# Interface mutations in a nanobody designed against the lambda recombination protein

Target, the lambda recombination protein: MKITKLDALFSRYVRLLADGRCGKCGKHVGYENLATAHFYGRIRHTVRWDIRNVVALCNPCHYWLDVNPLAKSSFMYEVLSKEEIRELNRIANLTTKDYPIDKEALVKKFREGIKRLWEE

Starting nanobody, numbered sequentially rather than by an antibody scheme: QVQLVESGGGLVQSGDSLRLSCTASGRILGVTILGWYRQAPGKRRELVADIMGGSYIKYADSVKGRFTISRDNTKDTVYLQMNSLKPEDTAVYYCNAHRPAAYTDYWGKGTQVTVSS

Folding the sequences together gives this model.
């Protein structure tokens, strides 16, 4: 399974979950105008496809958080509980040896999730 | 962790008004989307209205112009003012809090609204 295919499927799933609404400003910009923004960068494979690690954002909000690290940290605490942040941080600091990623299971999960959301 | 409590439902006649309230107990995250859904017997739960940040509001087409959602930011309370009620508005109305990260939903137990002819 190619990582780029999994990334695309995950982004589609996350943007459908957001139902066209930016997760920071709340503006309804539509599915095609949302980007999937990562809290811990995509290099961290243990959390790369974790729905706690992402928010769907409009382009202006995505850019503003990318260039403002302190605001991004503050925003993370606005949208996740302290418990979720601790767990995400713990996982993000593991290797895929210690925290294996079953990419086929993820593909199945995201395909099923997309199908469910499309039928609603 | 978050508990949502609805109030204000009841039995009314066509043309009447009702105001629903939903108060969150527990910690609500600052960017939570608050909303109202309804479910009539034998039908799917459907969005009625939601609000994010006090200004970004969405209404179902069937309630536009009749229902108004508002939020009291100081009390973590969301309201649904329902005017010009019709029998087709009869349903259990649920309060919802939706998080823009982790995409978790919190649901209230619902309050019955019955509109007679």
């Amino acid at each position: 399974m190619k990582i780029t295919k999994l990334d695309a499927l995950f982004s589609r799933y996350v943007r459908l979950l957001a139902d066209g609404r930016c997760g920071k400003c709340g503006k309804h910009v539509g599915y095609e105008n949302l980007a999937t923004a990562h809290f811990y960068g995509r290099i961290r494979h243990t959390v790369r496809w974790d729905i706690r690690n992402v928010v769907a954002l409009c382009n202006p909000c995505h850019y503003w958080l990318d260039v403002n690290p302190l605001a991004k940290s503050s925003f993370m605490y606005e949208v996740l509980s302290k418990e979720e942040i601790r767990e995400l941080n713990r996982i993000a600091n593991l290797t895929t040896k210690d925290y294996p990623i079953d990419k086929e299971a993820l593909v199945k999960k995201f395909r099923e999730g997309i199908k469910r959301l499309w039928e609603e | 962790q978050v508990q949502l409590v609805e109030s204000g439902g009841g039995l009314v006649q066509s043309g009447d008004s009702l105001r629903l309230s939903c108060t969150a107990s527990g910690r609500i995250l600052g960017v939570t989307i608050l909303g109202w859904y309804r479910q009539a017997p034998g039908k799917r739960r459907e969005l009625v209205a939601d609000i994010m940040g006090g200004s970004y509001i969405k209404y179902a087409d069937s309630v536009k112009g009749r229902f108004t959602i508002s939020r009291d930011n100081t009390k973590d309370t969301v309201y649904l003012q329902m005017n010009s009620l019709k029998p087709e508005d009869t349903a259990v109305y649920y309060c919802n809090a939706h998080r823009p990260a982790a995409y978790t939903d919190y649901w209230g137990k619902g309050t019955q609204v019955t509109v007679s002819s």

All structures and all effects on binding described here were computed, not measured.

## The three CDR loops

In silico, mutating the binder's tyrosine 56 to serine lowered affinity sharply relative to the starting design, the initial parent. In CDR2, Tyr56 had made a backbone hydrogen bond to target Arg21 and rested against Cys25, Gly26 and Lys27. The variant could not be placed reliably on the target, perhaps because this parent depended on the ring's broad contact.

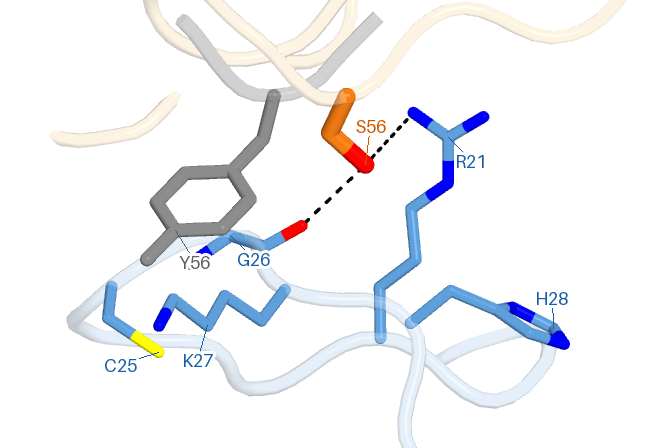
Tyrosine 56 to serine near target Arg21 and Cys25 to His28, with the old side chain gray, the new one orange and target residues blue. Here and below, any dashes link polar atoms that lie close in one sampled model; some don't hold up in repeat predictions, and the text doesn't count them.

The modeled complex suggested that methionine 52 to glycine with tyrosine 103 to phenylalanine greatly loosened binding. In the parent, Met52 of CDR2 lay across target Arg21, Gly23, Lys24 and Gly26, while Tyr103 of CDR3 touched Val14, Leu17 and Ala18 and hydrogen-bonded to the target's Ala56 backbone. No dependable binding mode emerged. Glycine removed a whole side chain and phenylalanine only a hydroxyl, but their effects were not separated.

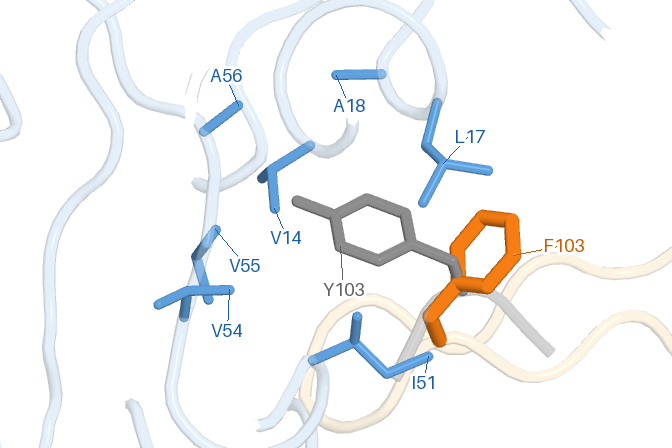
Tyrosine 103 to phenylalanine, laid onto the parent's pose, near target Val14, Leu17, Ala18 and Ala56.

Leucine 29 to isoleucine with tyrosine 56 to glutamate counted as a heavy loss in predicted binding. Leu29 of CDR1 had rested on target Val79 and Leu80, and the variant's position on the target was uncertain. Isoleucine kept the hydrophobic character, whereas glutamate replaced an aromatic ring with a charge, making it the likelier, though unproven, cause.

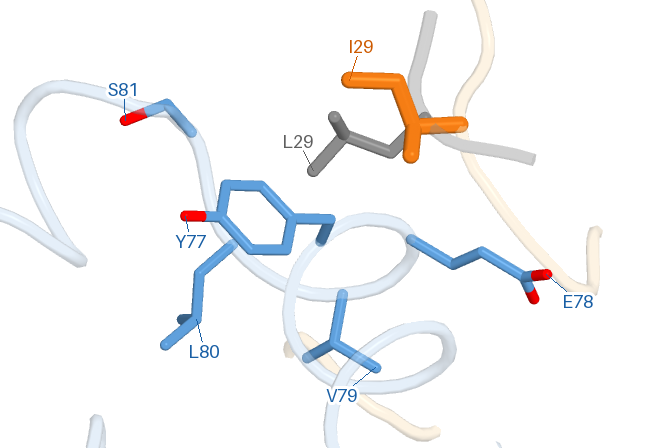
Leucine 29 to isoleucine beside target Glu78, Val79 and Leu80.

The computed verdict on arginine 99 to glutamate with proline 100 to phenylalanine was greatly reduced binding. In CDR3, Arg99 had formed a salt bridge with target Glu84 and a hydrogen bond to the Val79 backbone, and Pro100 had contacted Gly23 and Val79. No trustworthy complex was obtained. Glutamate would be expected to repel Glu84, although the bulky phenylalanine may also have interfered.

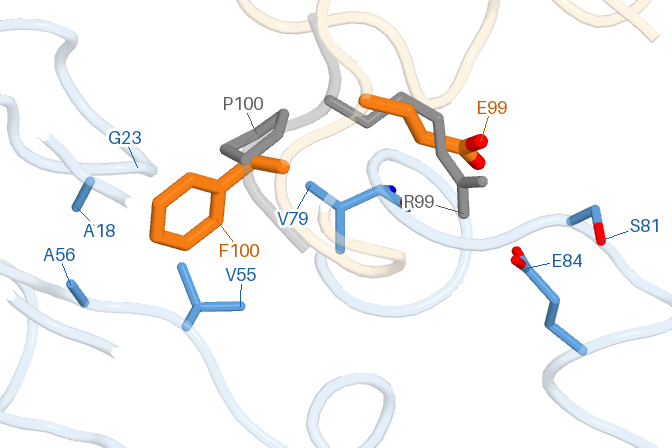
Arginine 99 to glutamate and proline 100 to phenylalanine, laid onto the parent's pose, near target Gly23, Val79 and Glu84.

## CDR1 and CDR2 contacts around target Val79 and Arg21

The variant combining valine 31 to serine with lysine 58 to arginine was predicted to be an improved binder and became the parent. Val31 of CDR1 had leaned on target Glu78 and Val79; serine kept the Val79 contact and hydrogen-bonded to the Glu78 backbone. In CDR2, Arg58 preserved the lysine's salt bridge with target Asp19 and added hydrogen bonds to the Asp19 backbone and His28, despite approaching the positively charged Arg21. Elsewhere, binder His98 gained a bond to the target's Leu17 backbone, and binder Ala101 lost contact with Leu80. The added hydrogen bonds plausibly explained the gain, but neither mutation could be credited alone.

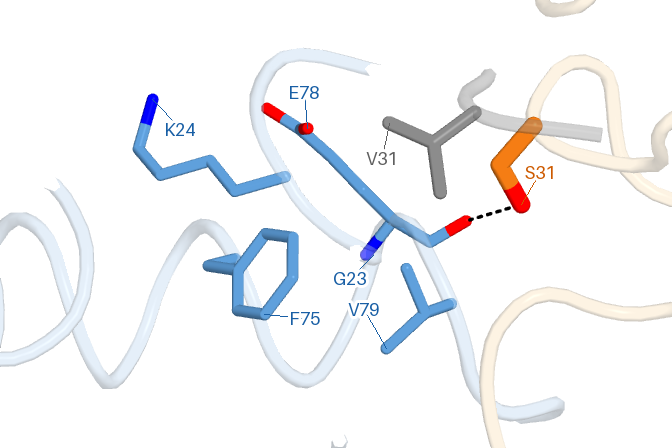
Valine 31 to serine near target Glu78 and Val79.

When leucine 29 to phenylalanine was evaluated, the variant was predicted to bind about as tightly as the parent, which was retained. The contact shifted from target Val79 and Leu80 to Leu80 and Ser81. The larger hydrophobic side chain apparently traded one patch of surface for another.

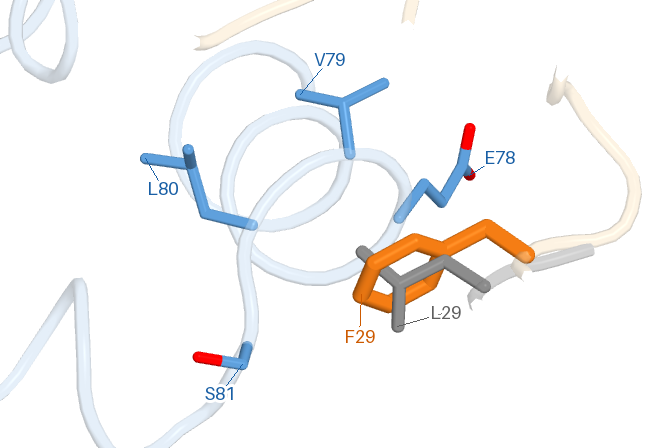
Leucine 29 to phenylalanine beside target Val79, Leu80 and Ser81.

With leucine 29 to proline and arginine 58 to proline, computed affinity declined relative to the parent. Pro29 left target Val79 and Leu80 and only grazed Ser81. Pro58 rested on target His28 but lost the arginine's salt bridge and hydrogen bonds. Binder Met52 and Tyr56 also lost their contacts with Arg21, and His98 its bond to Leu17. New hydrogen bonds from binder Ser31, Tyr37 and Asp50, to Glu78, Arg21 and His28 respectively, evidently did not compensate for the two shortened side chains.

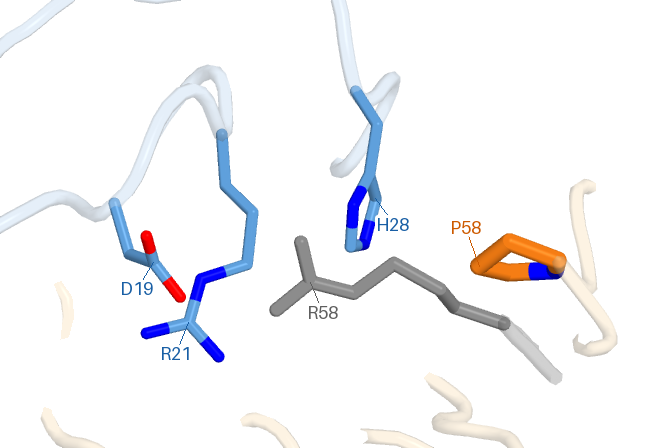
Arginine 58 to proline near target Asp19, Arg21 and His28.

## CDR2 and CDR3 contacts along target residues 14 to 28

Modeling suggested that tyrosine 56 to phenylalanine with proline 100 to isoleucine left binding essentially unchanged, and neither was kept. Phe56 maintained the backbone bond to target Arg21 and the contacts with Cys25 and Gly26, and also reached Lys27. Ile100 touched Gly23, as proline had. CDR1 rearranged its contacts, and binder Arg58 lost its bond to His28. The similar packing at both positions suggested that the Tyr56 hydroxyl and the proline ring were dispensable.

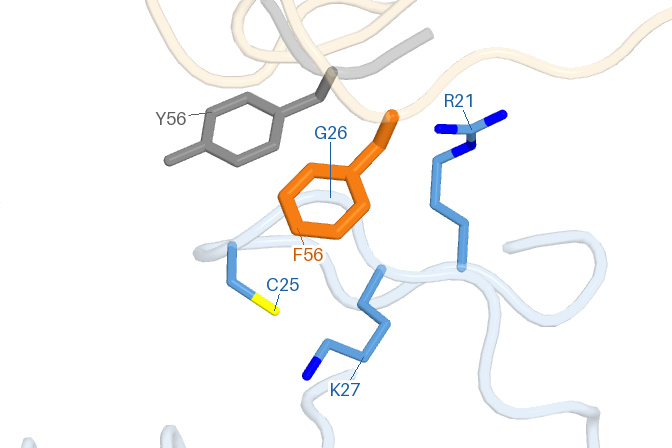
Tyrosine 56 to phenylalanine against target Arg21, Cys25, Gly26 and Lys27.

Tyrosine 56 to serine with tyrosine 103 to phenylalanine proved a winner for predicted binding, and the variant became the parent. Ser56 kept the backbone bond to target Arg21 and replaced ring packing with hydrogen bonds to the Cys25 and Gly26 backbones. Phe103 gave up the bond to target Ala56 but added Val54 to its contacts with Val14, Leu17 and Ala18, a hydrophobic patch suited to an unsubstituted ring. Binder Arg44 gained a bond to the Glu120 backbone, Ala101 regained Leu80, and Met52 lost Arg21.

Both mutations had appeared earlier in variants predicted to bind far worse, the serine on its own. Its effect therefore seemed to depend on context, which now included Ser31, Arg58 and Phe103, although the contacts did not reveal which mattered.

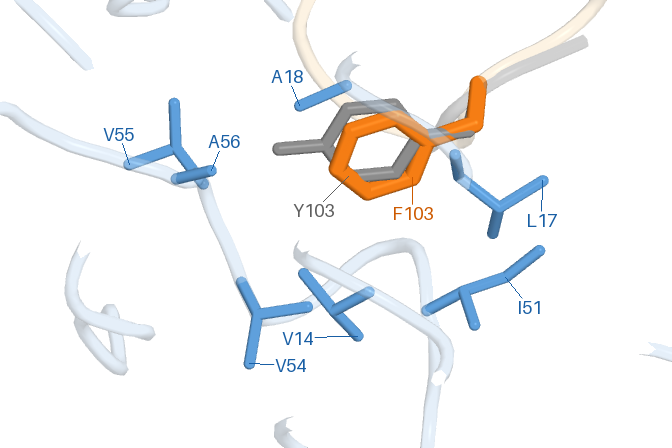
Tyrosine 103 to phenylalanine near target Val14, Leu17, Ala18 and Val54.

For isoleucine 57 to tryptophan with arginine 58 to serine, the computed verdict was much weaker binding. Ile57 of CDR2 had only brushed target Arg21, and tryptophan found no stable contact. Ser58 hydrogen-bonded to His28, against which arginine had rested. Binder Met52 lost Gly23 and His98 its bond to Leu17, while Phe103 gained target Ile51. These modest changes did not fully explain so large a decline, though both variants that shortened Arg58 had fared worse.

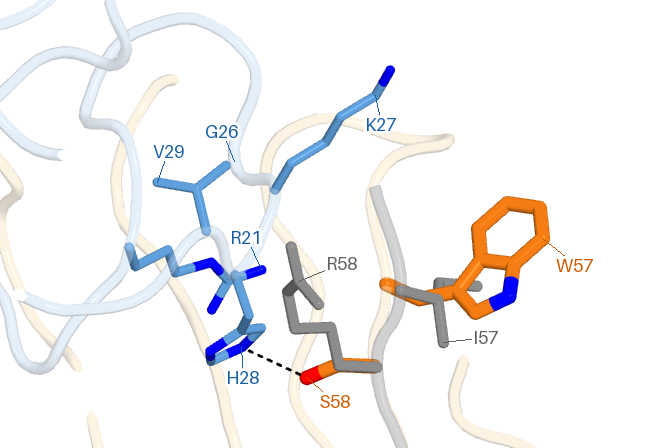
Isoleucine 57 to tryptophan and arginine 58 to serine near target Arg21 and His28.

The variant carrying isoleucine 51 to threonine and alanine 101 to leucine was modeled as a severely impaired binder, with no reliable placement on the target. The binder's Ile51, in CDR2, had scarcely met Arg21, whereas Ala101 of CDR3 sat against target Val79 and Leu80. Leucine may have been too large for that space, or threonine may have weakened the nanobody's own packing.

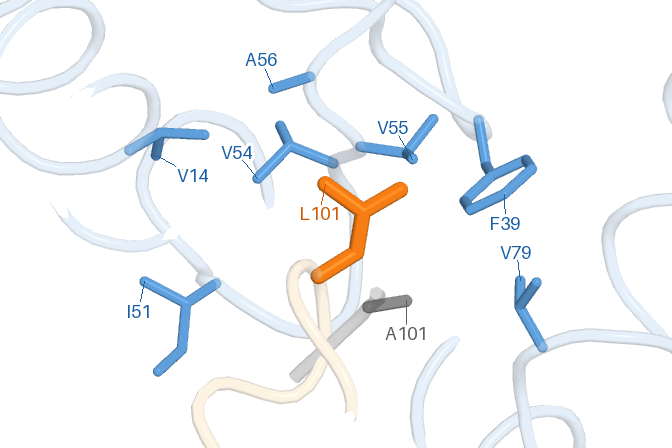
Alanine 101 to leucine, laid onto the parent's pose, near target Val14, Ile51, Val54 and Val79.

Aspartate 50 to glutamate with arginine 99 to glycine produced a far looser predicted binder than the parent, again without a well-defined complex. Asp50 of CDR2 had formed a salt bridge with target Arg21, and glutamate kept the charge but lengthened its reach. Glycine removed the side chain that had engaged target Glu84 and the Val79 backbone. Both replacements of Arg99 thus accompanied large losses, although neither was tested alone.

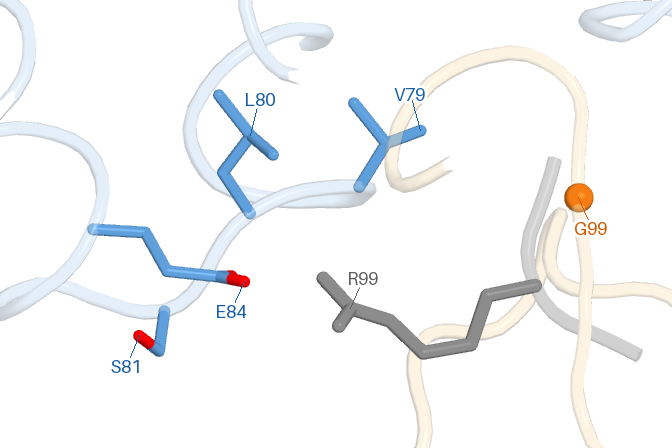
Arginine 99 to glycine near target Val79 and Glu84.

In silico, proline 100 to leucine improved affinity, and this variant became the parent. Proline had touched target Gly23 and Val79; leucine kept Gly23 and exchanged Val79 for Ala18 and Arg21. In CDR1, Leu29 reached target Ser81, Gly30 bonded to the Glu78 backbone, and Ser31 moved its hydrogen bond from Glu78 to Gly23. Binder Arg44 lost Glu120, and Met52 lost Gly23. The gain belonged to this single mutation and probably reflected leucine's reach, since isoleucine, in an earlier pair, had touched only Gly23 and accompanied similar CDR1 changes without a net benefit.

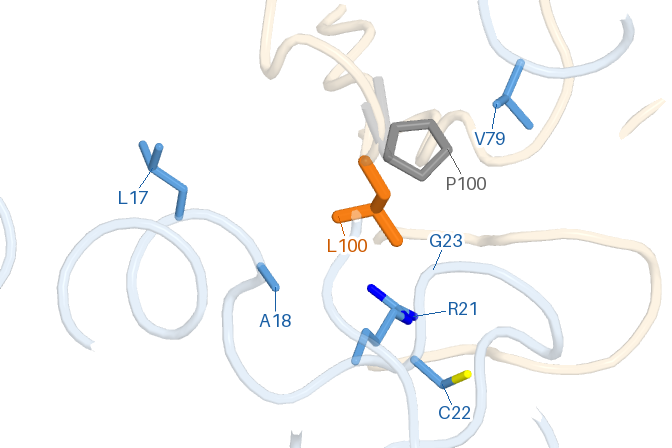
Proline 100 to leucine among target Ala18, Arg21, Gly23 and Val79.

## Binder positions flanking the CDR2 and CDR3 contacts

The modeled complex indicated that glycine 54 to arginine did not appreciably change binding, and the parent was retained. Neither residue made a lasting contact with the target, so this CDR2 position presumably left the added bulk and charge in solvent.

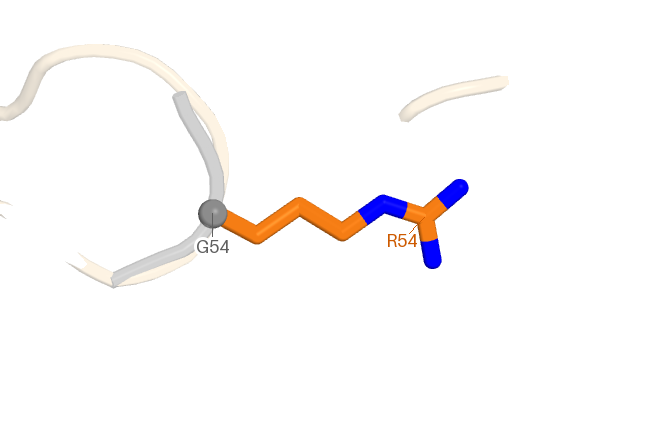
Glycine 54 to arginine, with no target residue close enough to be drawn.

Isoleucine 57 to threonine was neutral for predicted binding and was not carried forward. Isoleucine had lightly touched target Arg21 and His28, whereas Thr57 made a backbone hydrogen bond to His28. Binder Met52 regained Arg21, but Ser56 lost its packing against Gly26, and these small changes seemed to cancel.

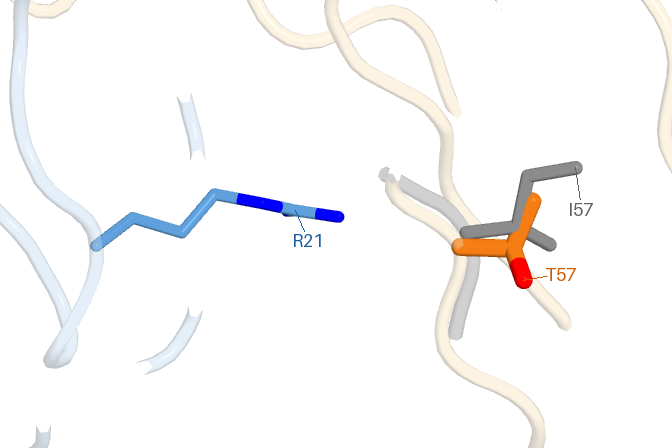
Isoleucine 57 to threonine near target Arg21.

The computed verdict on histidine 98 to tyrosine was unchanged binding, so the parent stood. Both CDR3 residues hydrogen-bonded to the target's Leu17 backbone, while binder Phe103 exchanged Ala18 for target Ile51. Either polar ring apparently served as the donor.

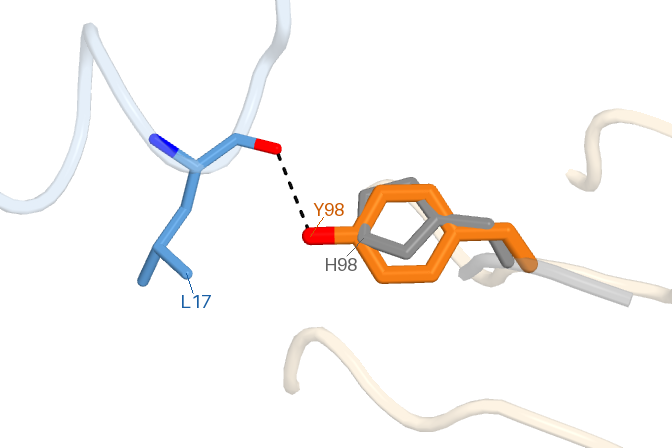
Histidine 98 to tyrosine near target Leu17.

## The interface as a whole

The best design carried valine 31 to serine, tyrosine 56 to serine, lysine 58 to arginine, proline 100 to leucine and tyrosine 103 to phenylalanine. Its interface was modeled with confidence, and it was predicted to bind far better than the starting nanobody.

Its sequence was: QVQLVESGGGLVQSGDSLRLSCTASGRILGSTILGWYRQAPGKRRELVADIMGGSSIRYADSVKGRFTISRDNTKDTVYLQMNSLKPEDTAVYYCNAHRLAAFTDYWGKGTQVTVSS

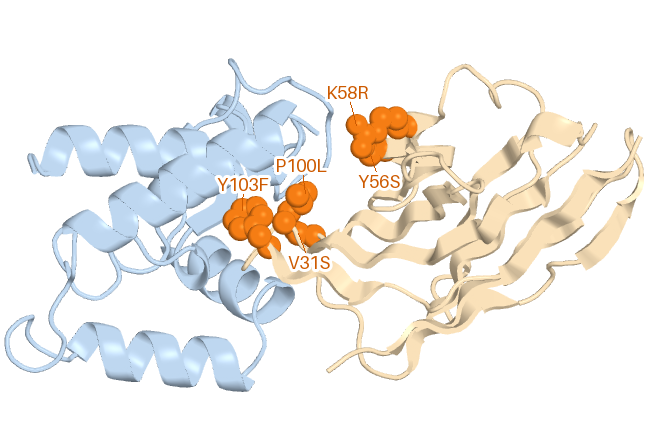
The whole final complex, with the target pale blue, the binder pale orange and the side chains that differ from the start as orange spheres.

The predictions favored hydrophobic CDR3 side chains against the target helix bearing Val14, Leu17 and Ala18, namely phenylalanine at binder position 103 and leucine at 100, with a hydrogen-bond donor at 98 for the Leu17 backbone. Around target Val79, they favored leucine or phenylalanine at 29 and a small alanine at 101. Serine at 31 and 56 suited the target's exposed backbone near Gly23 and Gly26, although Ser56 was favorable only in the company of other mutations, and Met52 covered the same loop. Charge pairing completed the interface, with binder Asp50 facing target Arg21, Arg58 facing Asp19, and Arg99 facing Glu84.

The predictions disfavored variants that removed or reversed the charge at 99, shortened Arg58, stripped Met52, put proline at 29 or glutamate at 56, or enlarged Ala101. Each of those changes came with a second mutation, so these cautions remained inferences. Single mutations at 54 and 57, on the margin of the interface, offered no predicted gain.